Minibinder design against a Haliscomenobacter secretion system C-terminal sorting domain-containing protein

The target is the secretion system C-terminal sorting domain-containing protein from Haliscomenobacter.

Target sequence (possibly one domain of the protein): MELGEIYILTEERTAVLDVKSDKPQRVSLIVQDKLGTPCFEQQINLEKGSQTLQFPVEGLKPGSYFVWLHYGNLTKMVSFKVNTSKPLKPEPKKNFLLNVKFFSW

Starting minibinder: EEEDEEEEEDLADDAEGMGNMEFNVEELKAIVRKASSSGSGSAVTAALQKKLPGHPRRIIRRLRRFLRYLLSRN

All structures and effects on binding described here are computed predictions, not measurements.

Round 1 is E5D, and the predicted call is no real difference. Binder position 5 lies in the N-terminal loop, where neither glutamate nor the shorter aspartate keeps contact with the target. The starting design remains the reference, meaning the best design so far and the base for the next round.

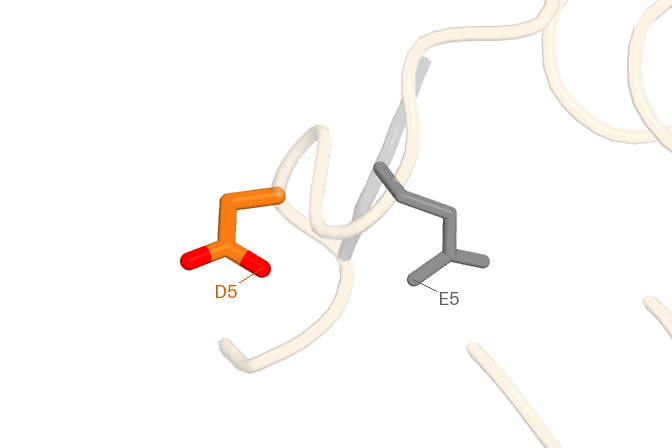
E5D, with the old side chain gray and the new one orange; target residues, blue in close-ups, are too distant to appear here. The close-ups each come from a single predicted structure, whose polar contacts are dashed; the text follows the consensus of the predictions, so the two can differ.

In round 2, with E3A/G17V/M18Y applied, predicted binding is enhanced. Loop position 3 stays off the target, but V17 rests against target K81, where glycine made no lasting contact. M18 only grazed target M77, whereas Y18 lies against target F66, M77 and S79 and pairs its backbone with S79. The binder also shifts, gaining loop backbone hydrogen bonds to target K34, S64 and K81. The new side chains probably anchor the loop, though the credit cannot be divided. This design becomes the reference.

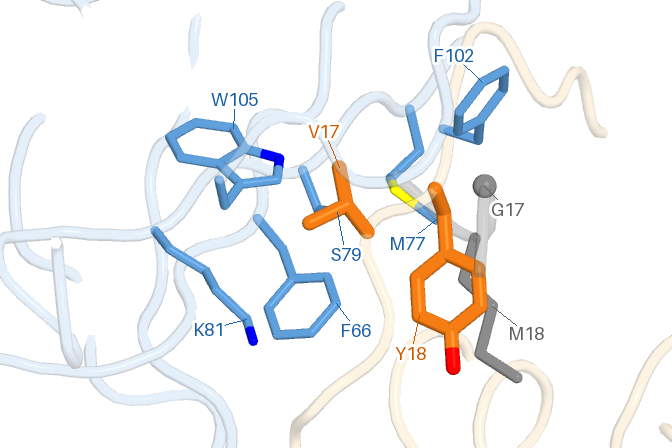
G17V and M18Y near target F66, M77, S79 and K81, with the old binder overlaid on the new pose.

Round 3 is F23W, and honestly, the mutant looks like a wash in the prediction. In the binder's strand, F23 touches target W68 and pairs its backbone with target T75. Tryptophan keeps both and spreads over target T75, K76 and M77. The loop hydrogen bonds gained in round 2 disappear, however, which may cancel the benefit. F23 stays.

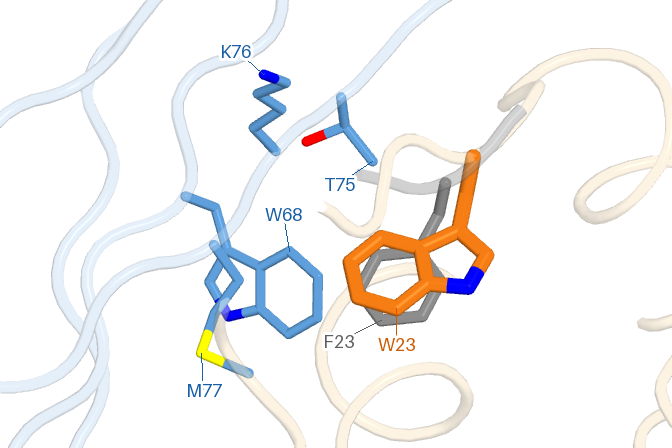
F23W with target W68, T75, K76 and M77.

Round 4 is E1N/E5D/A15E, and the predicted call is better. Loop positions 1 and 5 remain free of the target, and E15 makes the same backbone hydrogen bond to target K81 as alanine did. The gains lie elsewhere: binder E7 meets target L35, and the backbone of binder D10 bonds to target K34. The effect seems indirect and cannot be assigned to one mutation. All three enter the reference.

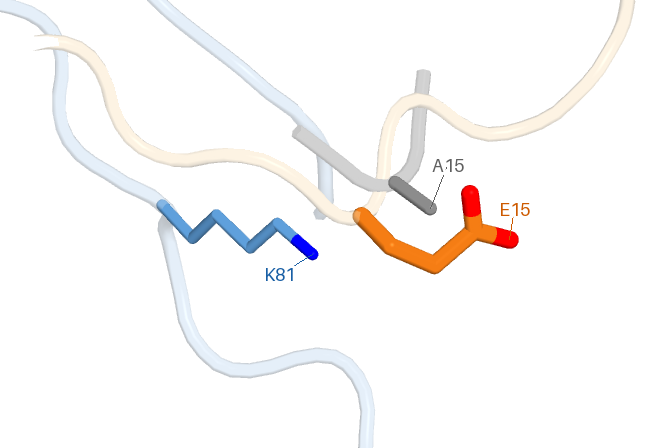
A15E beside target K81.

In round 5, with E16G applied, binding is expected to be reduced. Binder E16 only brushes target S79 and K81, and glycine loses even that. Its loop neighbours also suffer, as the backbone hydrogen bonds from D14 to target S64 and from E15 to target K81 vanish. Glycine may leave this stretch too flexible, and it is not kept.

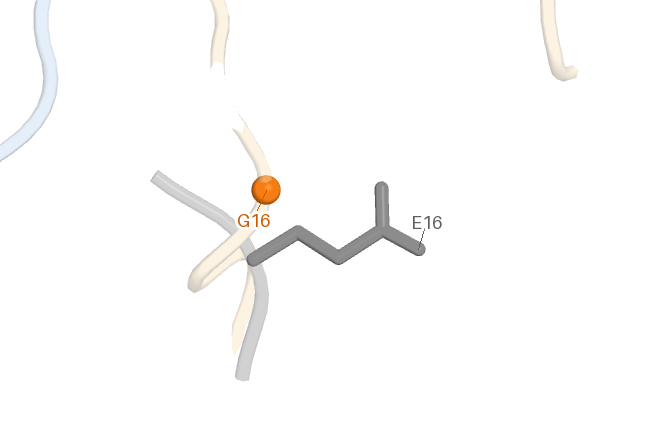
E16G, with the old binder overlaid on the new pose and no target residue near enough to draw.

Round 6 is R62Q, and this mutant looks like an improvement in the prediction. From the binder's third helix, R62 lay against target K34, F66 and W68. Glutamine gives up W68, keeps the others and hydrogen bonds to the backbone of K34. A shorter, neutral side chain plausibly sits more comfortably beside that lysine than a positive one. Q62 joins the reference.

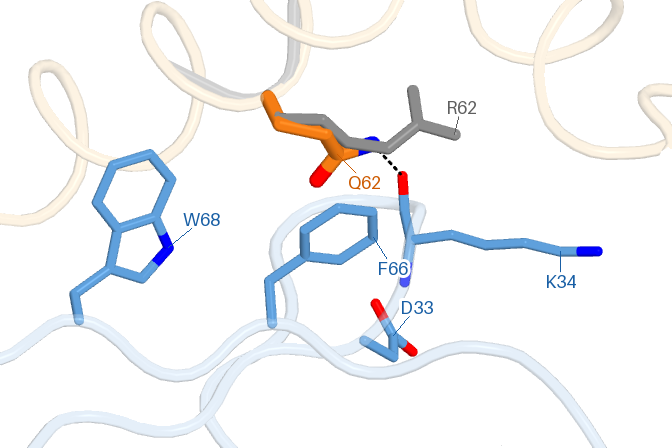
R62Q with target D33, K34, F66 and W68.

Round 7 is D10G/N20P/F66L, and the predicted call is worse. G10 loses the aspartate's faint contact with target K34 and L35. In the binder's strand, P20 touches target L3 but drops the backbone pairing with target M77, consistent with proline being a poor strand residue that lacks an amide hydrogen. In the third helix, binder F66 covered target I30, W68, H70 and T75, while leucine reaches only I30 and W68. Any of these changes could be responsible, and none is kept.

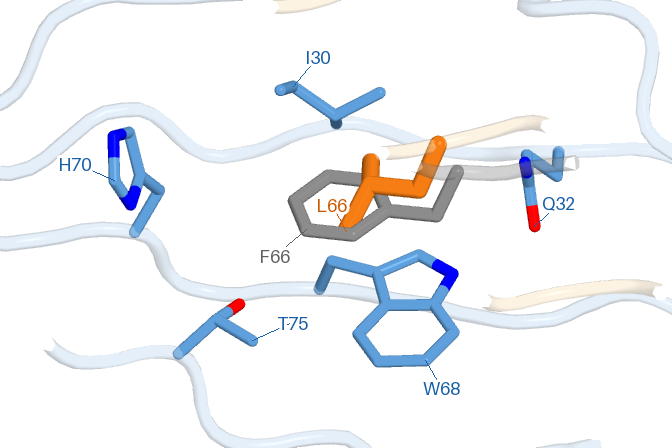
Binder mutation F66L with target I30, Q32, W68, H70 and T75.

In round 8, with L63F applied, modelled binding is reduced. Both leucine and phenylalanine reach from the third helix to target W68, so the contacts do not explain the result. L63 stays.

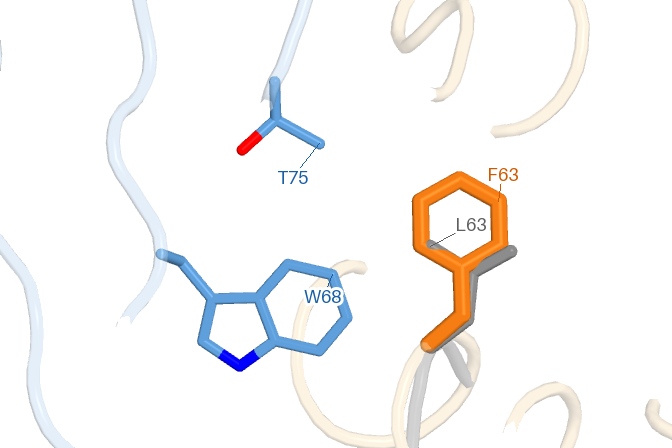
L63F near target W68 and T75, with the old binder overlaid on the new pose.

Round 9 is Y18S, and honestly, the prediction looks like a large step backward. Serine loses the tyrosine's hold on target F66, M77 and S79. Binder V17 takes over the backbone pairing with S79, and binder N20 comes unpaired from M77. The ring therefore seems to keep the loop and adjoining strand aligned on the target. Y18 stays.

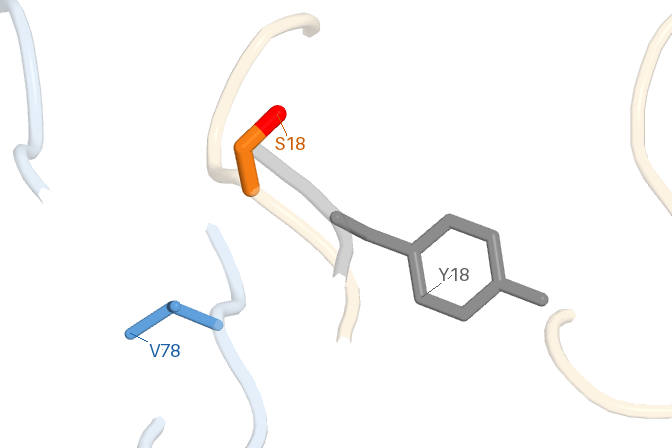
Y18S near target V78, with the old binder overlaid on the new pose.

Round 10 is N20K/F23S/E26D, and the predicted call is far worse. In the reference, strand residues N20 and F23 pair with target M77 and T75, the F23 ring lies on target W68 and T75, and E26 in the first helix meets target N73. The mutant cannot be placed reliably on the target, so its contacts are unknown. A disrupted strand is a plausible cause, but no single mutation can be blamed. The reference is unchanged.

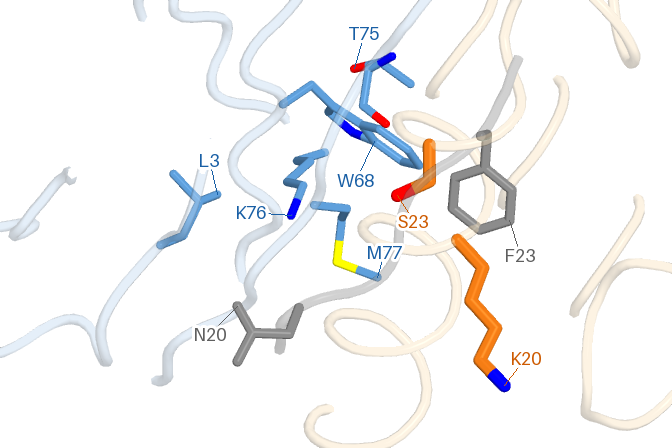
N20K and F23S laid onto the reference pose, with target L3, W68, T75, K76 and M77.

In round 11, with L11Q/Q62Y/Y69F applied, binding is predicted to weaken. In the loop, Q11 loses the leucine's contact with target L35. In the third helix, Y62 still touches target K34 and F66 but lacks the glutamine's hydrogen bond to the K34 backbone. F69 remains against target I30 and P38 but, having no hydroxyl, cannot hydrogen bond to target E41. Each mutation removes something, so their shares are unclear. All are dropped.

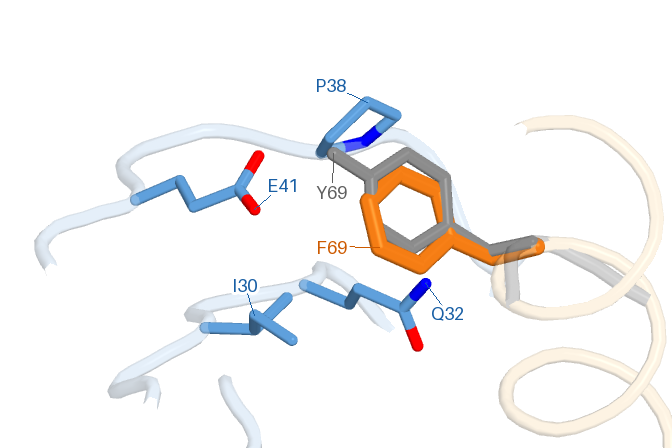
Y69F with target I30, Q32, P38 and E41.

Round 12 is R65Y, and as modelled, the mutant looks like a step backward. Both side chains extend from the third helix onto target L35 and G36, but only arginine hydrogen bonds to the backbone of target K34. Binder E7 and L11 also leave L35. A long, flexible hydrogen bond donor probably suits this target loop better than a rigid ring. R65 stays.

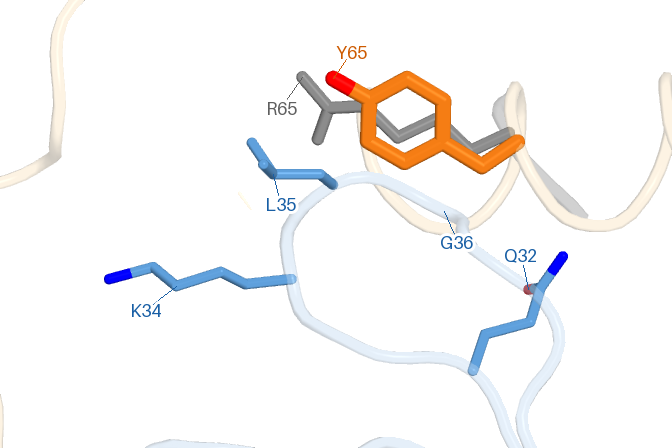
R65Y with target Q32, K34, L35 and G36.

Round 13 is D10Q, and the predicted call is worse. Binder D10 skims target K34 and L35, while glutamine has no stable contact. Binder E7 and L11 again leave L35, and binder Q62 moves its hydrogen bond from the backbone of K34 to that of target D33. The aspartate's charge may help hold the loop near the lysine. D10 stays.

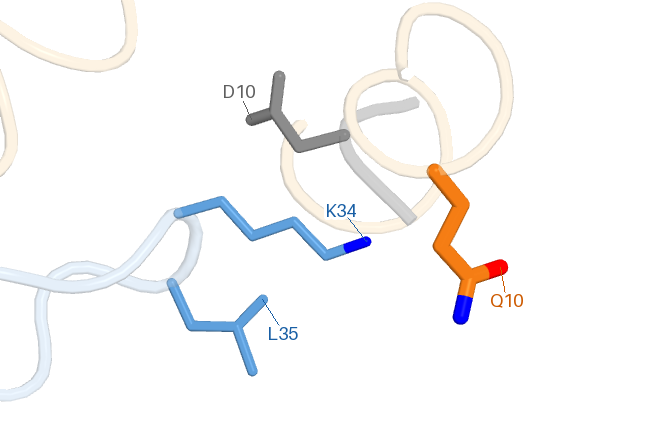
D10Q with target K34 and L35.

In round 14, with E7A applied, binding is expected to be enhanced. Alanine only grazes target L35, where the glutamate rested, so the local contact does not explain the gain. In the third helix, R58 now meets target F66 and Q62 reaches target W68, suggesting an indirect benefit. Q62 also switches to the target D33 backbone as in round 13, so that switch alone says little about the outcome. A7 enters the reference.

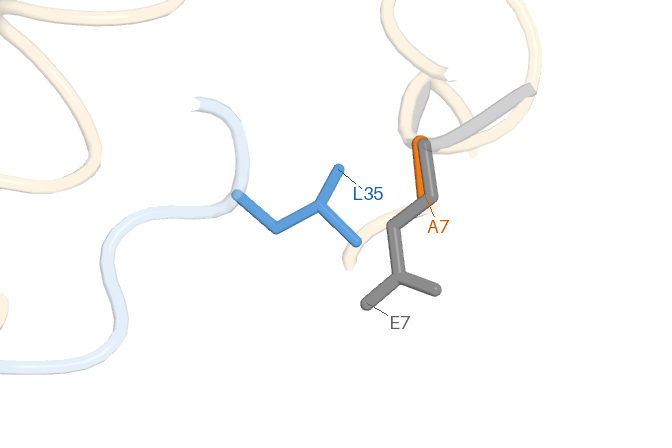
E7A beside target L35.

Round 15 is D4E, and honestly, the mutant looks like a major setback in the prediction. Binder D4 makes a glancing contact with target L35 that glutamate lacks. Further along, binder D13 loses its salt bridge to target K34, binder R58 leaves target F66, and binder F66 leaves target Q32. These losses may matter, but why an extra methylene in the loop should cause them is unclear. D4 stays.

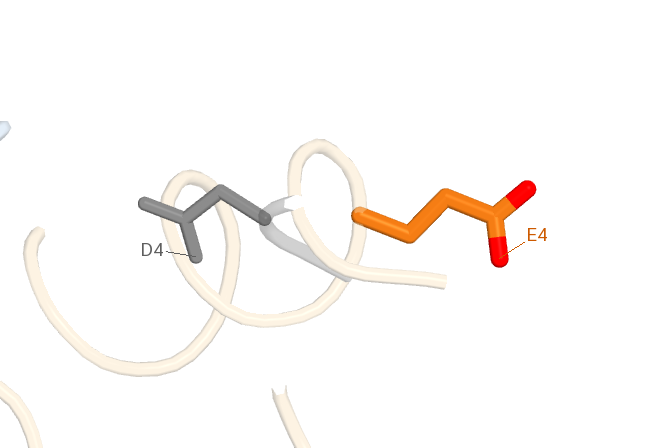
D4E, with the old binder overlaid on the new pose and no target residue within drawing range.

Round 16 is F23Q, and the predicted call is far worse. Glutamine preserves the strand's backbone pairing with target T75 but loses the ring's packing against target W68 and T75. Binder Y18 also slips off target F66. Since tryptophan is tolerated here, the position appears to need a large aromatic or hydrophobic side chain as well as backbone pairing. F23 stays.

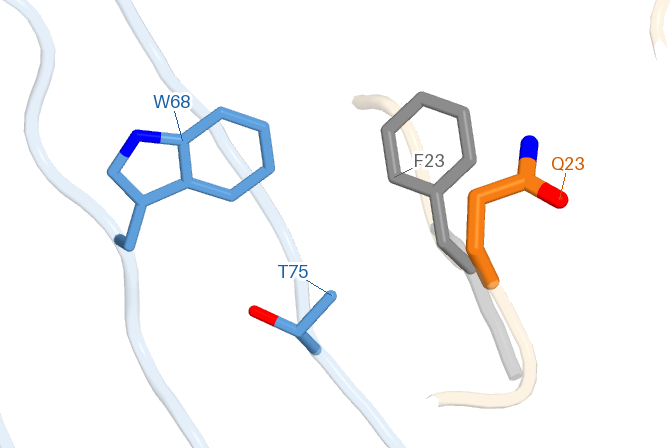
F23Q with target W68 and T75.

In round 17, with Y18R applied, predicted binding is reduced. Like serine, arginine fails to hold target F66, M77 and S79, and binder N20 again loses its pairing with M77. The penalty is smaller than with serine, but length apparently cannot replace a flat ring on this largely nonpolar patch. Y18 stays.

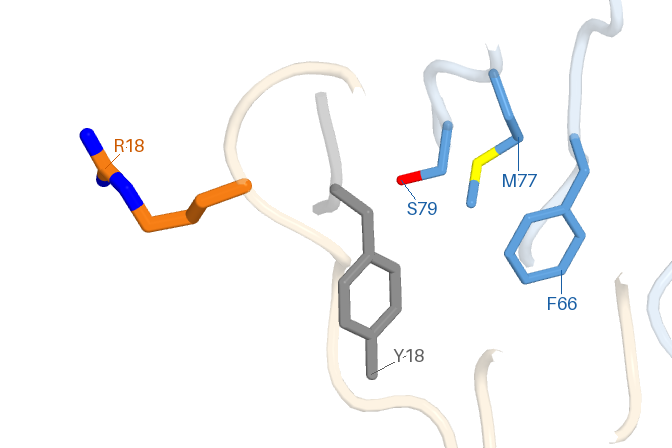
Y18R with target F66, M77 and S79.

The best design overall is the reference from round 14, which carries E1N/E3A/E5D/E7A/A15E/G17V/M18Y/R62Q. It is predicted to bind far better than the starting design, and its interface is modelled with confidence.

Final sequence: NEADDEAEEDLADDEEVYGNMEFNVEELKAIVRKASSSGSGSAVTAALQKKLPGHPRRIIRQLRRFLRYLLSRN

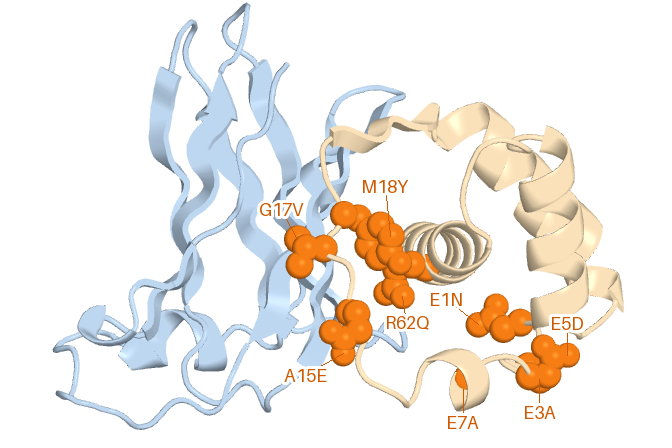
The final complex, with the target pale blue, the binder pale orange and the side chains that differ from the start as orange spheres.

For this target, the predictions favor a binder that pairs its backbone along target N73, T75, M77 and S79, using binder positions 25, 23, 20–21 and 18 respectively. Aromatic side chains appear to secure that pairing: tyrosine at 18 against target F66 and M77, and phenylalanine or tryptophan at 23 against target W68 and T75. Serine or arginine at 18 and glutamine at 23 are disfavored.

On the binder's third helix, the predictions favor glutamine over arginine at 62 and arginine over tyrosine at 65, both hydrogen bonding to the target backbone at D33–K34. They also favor leucine over phenylalanine at 63, against target W68. Binder F66 and Y69 cover the surface around target I30, with the Y69 hydroxyl and binder R73 engaging target E41. These look worth keeping, although the two rings are changed only alongside other mutations and R73 is untested.

In the N-terminal loop, which runs past target K34, L35 and K81, the predictions favor alanine at 7, aspartate at 4 and 10, and glutamate over glycine at 16. Even a conservative change at a lightly contacting loop position can be costly. Proline in the binder's strand is probably also best avoided, though that evidence comes from a combined round.